Fitting a minibinder to a Maritalea Hpt domain

The surface this binder covers is mostly helical. Greasy side chains lie beside a stretch of glycine and alanine, with polar residues around them and a methionine on a nearby loop. It belongs to an Hpt domain-containing protein from Maritalea, and the 63-residue minibinder meets it mainly with its second and third helices.

Target sequence, possibly one domain of the protein: MANAASRVVQKSTGHTSEGHERWIDLVFLGRQTMGNKSLEIEILKLFRSQLDIHLSQLAHLEDDTQLRVRLHTIKGAAHGVGAIEVGQLAAKAEKELLDTGHVQPSAMNRLRYAVQQTSDFIGELLTTK

Starting binder: MPEAETREELIRAIDEAAEDLGPSARPLRRLLRLVRELARRPGPEGRRRARGLLRAIEFFIRQ

Backbone model:
């Protein structure tokens, strides 16, 4: 059962099959690293550590300049590793901030949730290999 | 896509990123070494992938 999702769409090559590609698209990441598992692991470790830092700091931000920098950083890092949901939500929040000077609390909450889910998913990947 | 960027230019960019790291950044230096090996593969695929990963890593360390 765990591998059934790999037959549907080539979005995920891991053995997690329940829509987890929204957190990390493992097919994309495997392509980016050309199958080098050590490189995948090190990139995921780095990305998770950055997500944990950003998540902690998002809870305490009072400065729009800091928020803009955080959103841009999250967006760029997410695109590099295939963190689709985080990347999309960060990009949307960044655009809203740039266009209107504000980010709706609900947009920030969705981003925060996606960051937490992605960090947890990476943690599971790293413990199970 | 910098198709004009040569393998040599990409390798130099990777080496420069690694040179800016201190001793406590050994895991990140190891990561950059793996990216460098990807850039050395024959053909344009390795260069394209290494360039993308280097950019992502630079976003990670911009903190």
């Amino acid at each position: 059962m765990a591998n059934a999702a790999s037959r549907v769409v080539q979005k995920s090559t891991g053995h997690t099959s329940e829509g987890h590609e929204r957190w990390i698209d493992l097919v994309f990441l495997g392509r980016q690293t050309m199958g080098n598992k050590s490189l995948e692991i090190e990139i995921l470790k780095l990305f998770r550590s950055q997500l944990d830092i950003h998540l902690s700091q998002l809870a305490h931000l009072e400065d729009d300049t800091q928020l803009r920098v955080r959103l841009h950083t999250i967006k760029g890092a997410a695109h590099g590793v295939g963190a689709i949901e985080v990347g999309q939500l960060a990009a949307k929040a960044e655009k809203e901030l740039l266009d209107t000077g504000h980010v709706q609390p609900s947009a920030m909450n969705r981003l925060r949730y996606a960051v937490q889910q992605t960090s947890d998913f990476i943690g599971e990947l790293l413990t199970t290999k | 896509m910098p198709e004009a960027e040569t393998r040599e230019e990409l390798i130099r960019a990777i080496d420069e990123a690694a040179e800016d790291l201190g001793p406590s950044a050994r895991p990140l230096r190891r990561l950059l070494r793996l990216v460098r090996e990807l850039a050395r593969r024959p053909g344009p695929e390795g260069r394209r992938r290494a360039r993308g990963l280097l950019r992502a890593i630079e976003f990670f360390i911009r903190q």

Every structure and binding outcome here comes from computation, and none from experiment. Each mutant is built from and compared with the incumbent, the best design so far. All changes are to the binder.

1. What does P27->A/R30->K/E45->D do? Prediction: computed binding goes down. K30 keeps the salt bridge to target E42, A27 grazes E42 as the proline does, and D45 still meets target M34. These preserved contacts leave the decline unexplained.

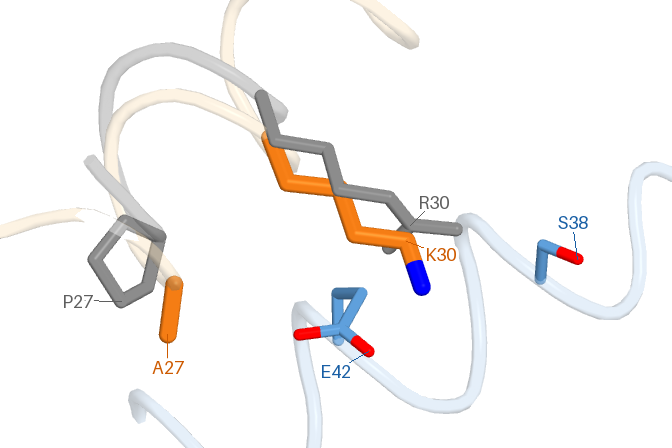
R30->K and P27->A near target S38 and E42, with old side chains gray, new ones orange and target residues blue. The close-ups each come from a single predicted structure, whose polar contacts are dashed; the text counts only contacts that most of the models share.

2. How does L31->I/R49->L/Q63->R fare? Prediction: it ranks far lower. In the incumbent, L31 lies against target E42, I43 and L46, while R49 and Q63 hydrogen-bond to target Q32 and Q50, respectively. The mutant cannot be placed reliably, and no single change can be blamed.

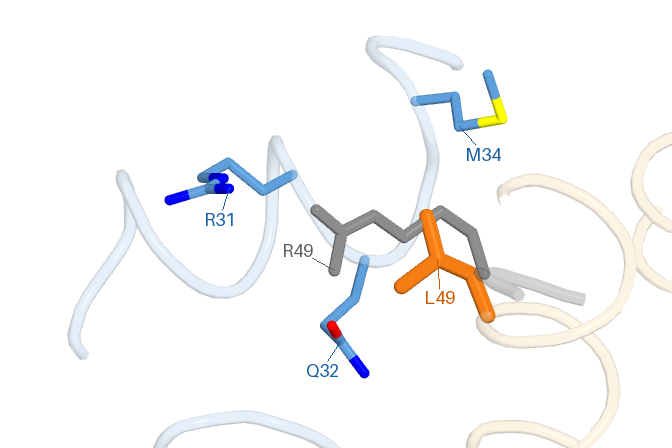
R49->L beside target R31, Q32 and M34.

3. What about L38->K alone? Prediction: computed binding drops steeply. L38 rests against target T33 and M34, whereas the lysine mutant has no dependable binding arrangement. A charge is probably unwelcome where leucine covers the greasy methionine.

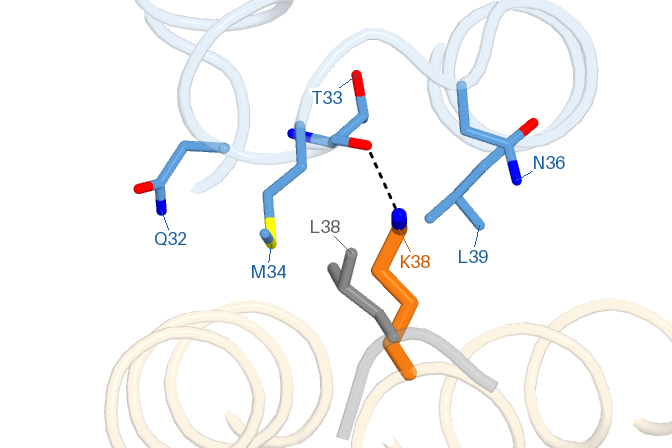
L38->K among target Q32, T33, M34, N36 and L39.

4. Where does E45->K/R49->Q/F59->H land? Prediction: it underperforms in silico. The original E45 and R49 both meet target M34, and F59 covers target G76 and A77. The mutant's placement is too uncertain to tell which contacts survive.

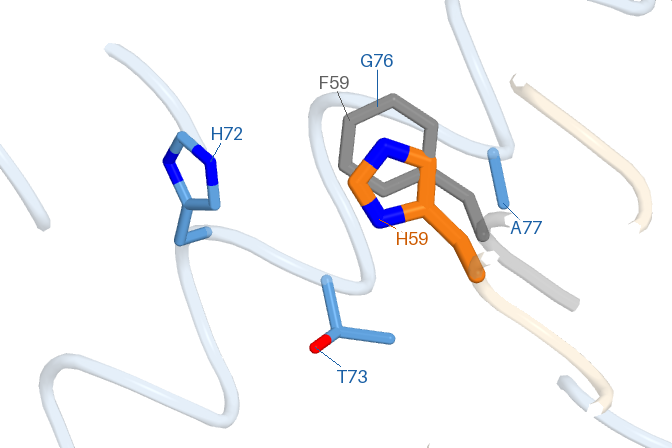
F59->H facing target H72, T73, G76 and A77.

5. What follows from L28->E/F59->Y? Prediction: computed binding goes up sharply, making this the incumbent. E28 settles against target L46, which leucine only brushes. Y59 retains target G76 and A77 and adds T73, while the backbone of binder F60 gains a hydrogen bond to target Q50. Tyrosine plausibly suits this patch, offering a flat ring to the small residues and a polar tip to the threonine, though either change could drive the gain.

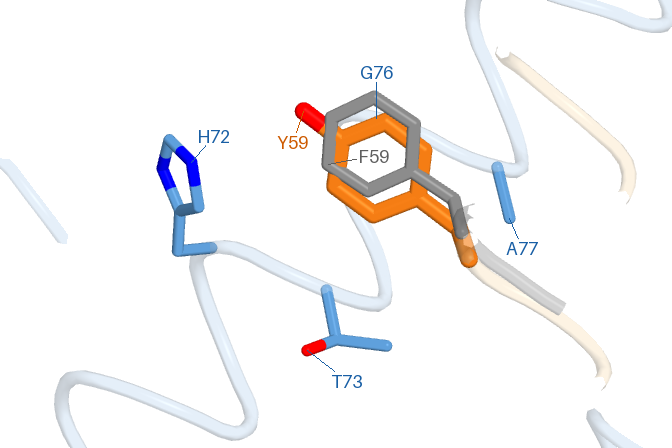
F59->Y with target H72, T73, G76 and A77.

6. How do the shorter side chains of E28->D/L34->A compare? Prediction: they rank much lower. D28 hardly reaches target L46, and A34 keeps target L39 but loses S38 and E42. The hydrogen bond to target Q50 also disappears. Lost reach at either position may be responsible.

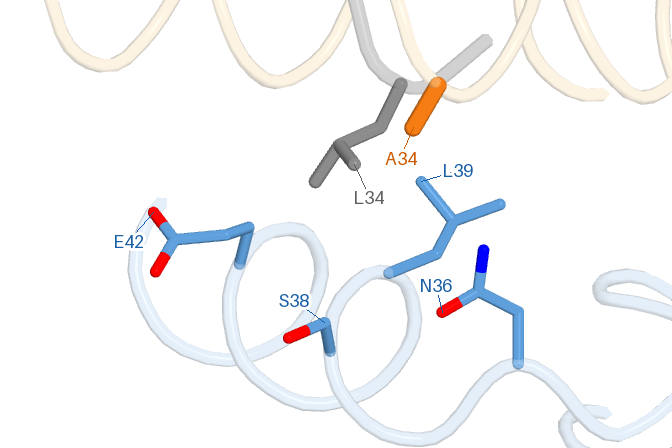
L34->A near target N36, S38, L39 and E42.

7. What is the effect of E28->F/R41->K? Prediction: the pair is expected to destabilize the complex greatly. F28 still contacts target L46, and K41 still contacts target M34. Binder F60 loses its backbone hydrogen bond to target Q50, but the contacts otherwise say little about so large a fall.

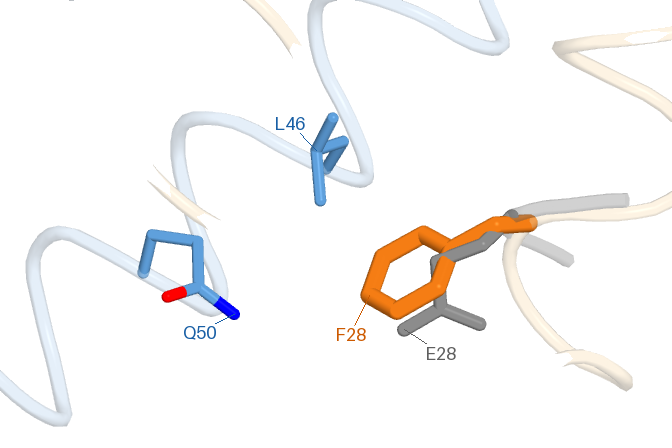
E28->F beside target L46 and Q50.

8. What happens with E28->L/Y59->F/I61->L? Prediction: computed binding decreases. Restoring the starting residues at 28 and 59 loosens the contact with target L46 and removes the one with T73, and the hydrogen bond to target Q50 goes too. Binder I57 picks up target L46, while position 61 has no lasting partner with either residue. The result supports the value of E28 and Y59 as a pair.

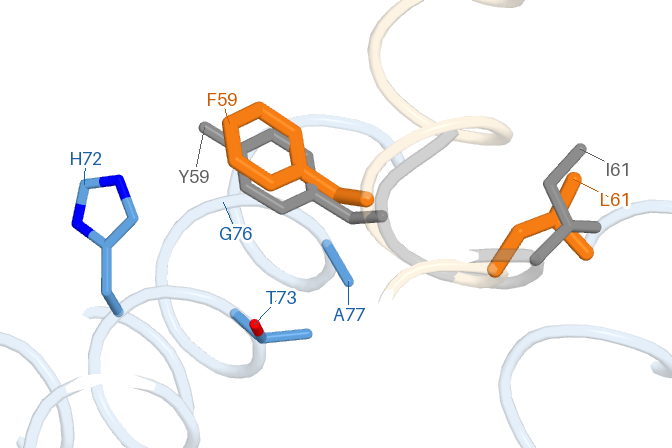
Y59->F and I61->L, shown with target H72, T73, G76 and A77.

9. How does A56->P perform? Prediction: it falls far behind in silico. P56 keeps alanine's contact with target G80 and adds A77, so lost contact is not the explanation. Proline lacks the backbone hydrogen that a helix uses for bonding, and it probably distorts the third helix this far from its start.

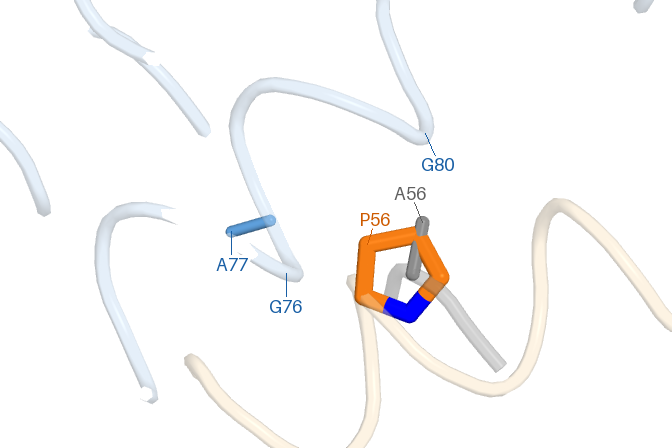
A56->P opposite target G76, A77 and G80.

10. What does Y59->M bring? Prediction: a lower rank. Methionine touches target H72 as well as the tyrosine's partners T73, G76 and A77, but the backbone hydrogen bond from binder F60 to target Q50 is lost. A flexible chain may cover this patch less snugly than a ring, even while reaching more of it.

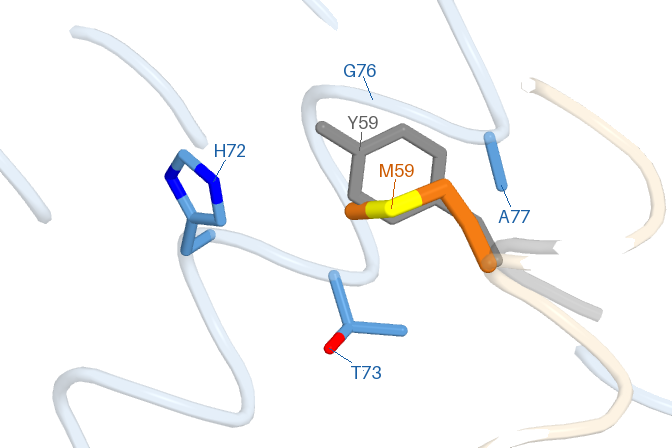
Y59->M against target H72, T73, G76 and A77.

11. And Q63->L, at the binder's tip? Prediction: computed binding declines. Glutamine skims target Q50, H54 and R70, whereas leucine presses against Q50 and H54. Binder F60 again loses its hydrogen bond to target Q50. A greasy side chain may be a poor match for this polar edge.

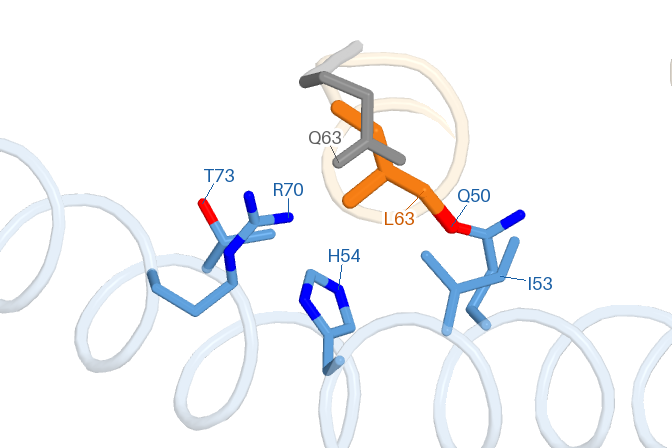
Q63->L near target Q50, I53, H54, R70 and T73.

12. Where does R30->Q/L34->A/L38->N rank? Prediction: far below the incumbent. Q30 gives up the salt bridge to target E42, and A34 retreats from target S38 and E42. N38 trades contact with target M34 for a hydrogen bond to the backbone of Q32. That bond apparently cannot repay the combined loss of charge pairing and hydrophobic cover.

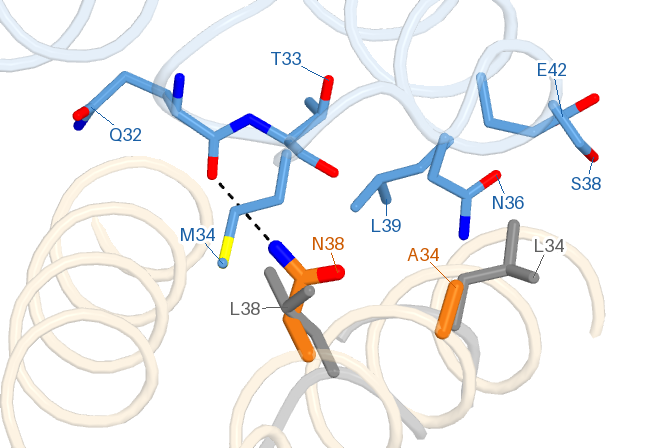
L38->N and L34->A with target Q32, M34, S38, L39, E42 and their neighbors.

13. What comes of R41->T/R49->W/Y59->R? Prediction: the trio is expected to diminish binding severely. The incumbent's R41 touches target M34, R49 hydrogen-bonds to target Q32, and Y59 covers target T73, G76 and A77. Tryptophan might crowd its site, but without a trustworthy model of the complex that remains a guess.

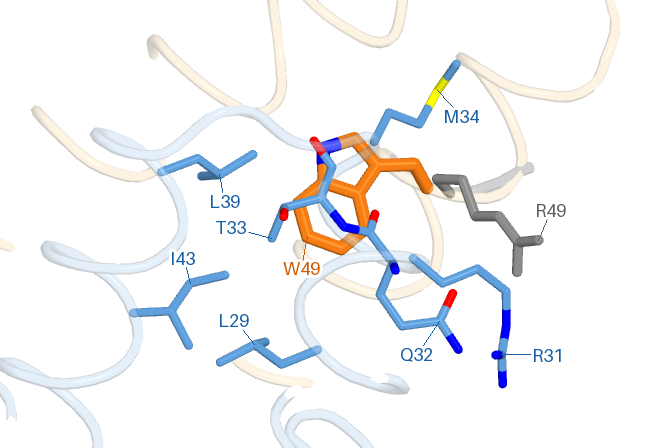
R49->W laid onto the earlier design's pose, near target R31, Q32, T33 and M34.

14. How about Y59->R/F60->L? Prediction: computed binding holds about level, and the incumbent stays. R59 contacts only target G76. L60 keeps target L46, F47, Q50 and A77 but loses V81 and the backbone hydrogen bond, while binder I57 gains target L46. The thinner contacts do not explain the tie.

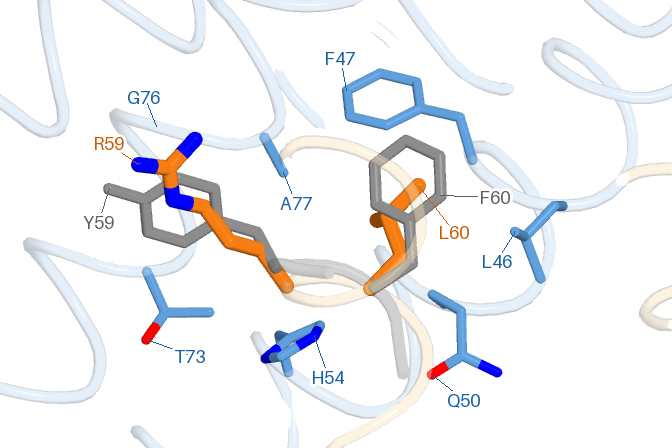
F60->L and Y59->R beside target L46, F47, Q50, T73, G76 and A77.

15. What does G46->P/R49->N/G52->N do? Prediction: it outperforms the incumbent in silico and replaces it. P46 leans on target M34, which glycine only grazes, although binder R41 lets go of that methionine. N49 hydrogen-bonds to the backbone of target R31 and Q32 and removes a positive charge from beside R31. N52 lightly brushes target Q32. Reduced repulsion may help, as may a proline near the start of a helix, where it fits easily, but their contributions cannot be separated.

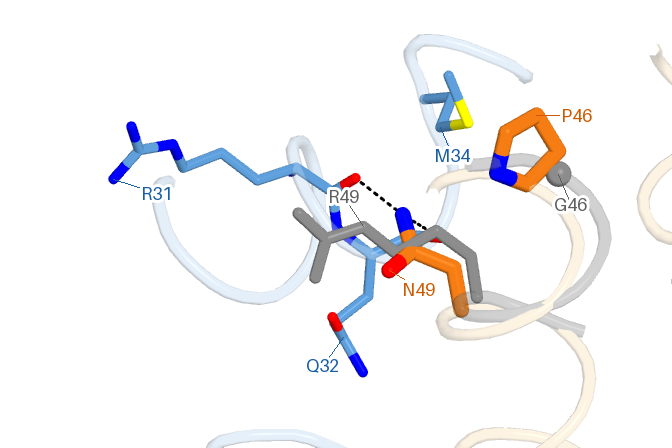
R49->N and G46->P near target R31, Q32 and M34.

16. How does Y59->R fare on its own? Prediction: it ranks lower. Arginine holds on to target G76 but loses T73 and A77, consistent with this patch preferring tyrosine. This hints that F60->L offsets a cost in mutant 14, though the backgrounds differ.

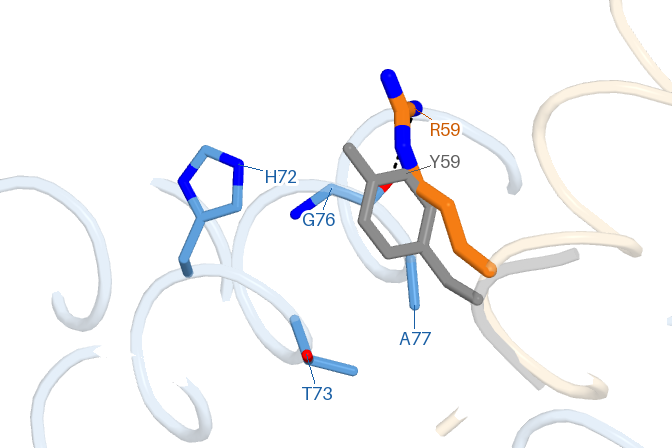
Y59->R facing target H72, T73, G76 and A77.

17. What about F60->M? Prediction: it is expected to boost binding, and it becomes the incumbent. Methionine keeps the ring's contacts with target L46, F47, Q50 and A77 and also reaches I43. Binder I57 takes over from L53 against target I43, and binder R41 returns to target M34. A flexible hydrophobic chain probably follows this pocket more closely than a rigid ring.

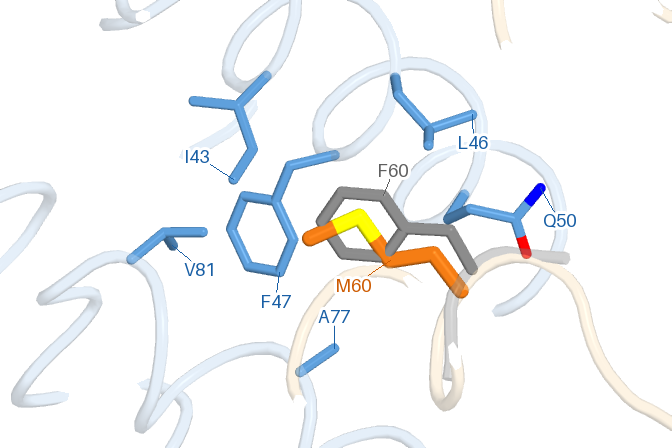
F60->M among target I43, L46, F47, Q50, A77 and V81.

18. What results from R41->K alone? Prediction: computed binding is essentially unchanged, and the change is not kept. Lysine has no stable hold on target M34, while binder L53 gains target T33. This points toward E28->F as the likelier problem in mutant 7, albeit in a different background.

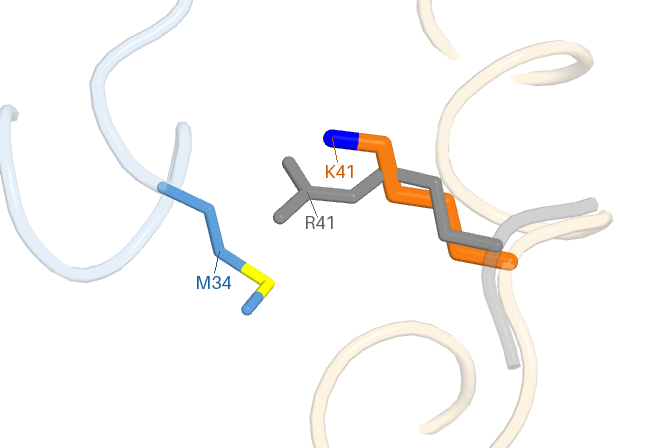
R41->K beside target M34.

19. How does R41->V compare? Prediction: it ranks about the same, so R41 stays. Valine also gives up target M34, and binder L53 again meets target T33. The contact from this loop position seems dispensable, perhaps because other binder residues already surround the methionine.

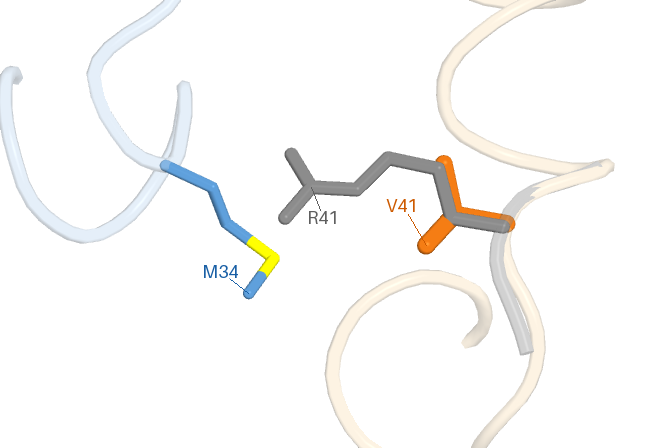
R41->V beside target M34.

The best design overall is mutant 17, which carries L28->E/G46->P/R49->N/G52->N/F59->Y/F60->M. It ranks far higher than the start, and its interface is predicted with confidence.

Final binder: MPEAETREELIRAIDEAAEDLGPSARPERRLLRLVRELARRPGPEPRRNARNLLRAIEYMIRQ

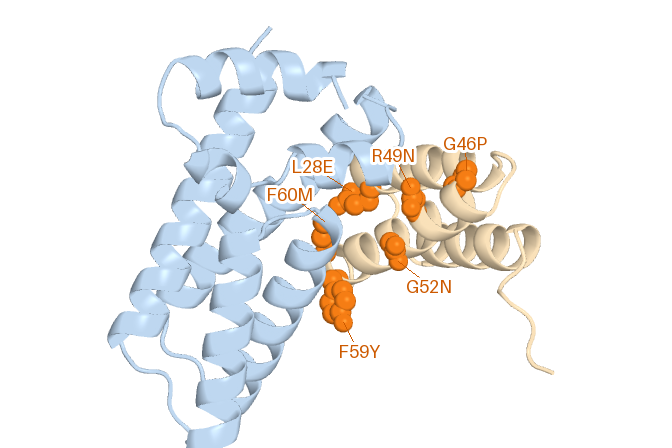
The whole final complex, with the target pale blue, the binder pale orange and side chains that differ from the start as orange spheres.

The predictions favor a hydrophobic center. Binder L31, L34, L53 and I57 together cover target L39, I43 and L46, and a flexible methionine at 60 reaches among target I43, L46, F47 and A77. Over the target's small residues G76, A77 and G80, the preferred pair is a helix-friendly alanine at 56 and a tyrosine at 59. Target M34 calls for a nonpolar neighbor at binder 38, while position 41 tolerates lysine or valine.

Around that center, the favored designs keep R30 paired with target E42 and E28 against target L46. They also place P46 on target M34 and a neutral hydrogen-bonding residue, N49, by the backbone of target R31 and Q32. The evidence for these positions comes only from combined changes.

The clearest things to avoid in the models are lysine at 38, proline at 56, methionine or arginine at 59, and leucine at 63. Trimming L34 to alanine also looks risky, since both mutants carrying it rank far lower, although each has other changes too.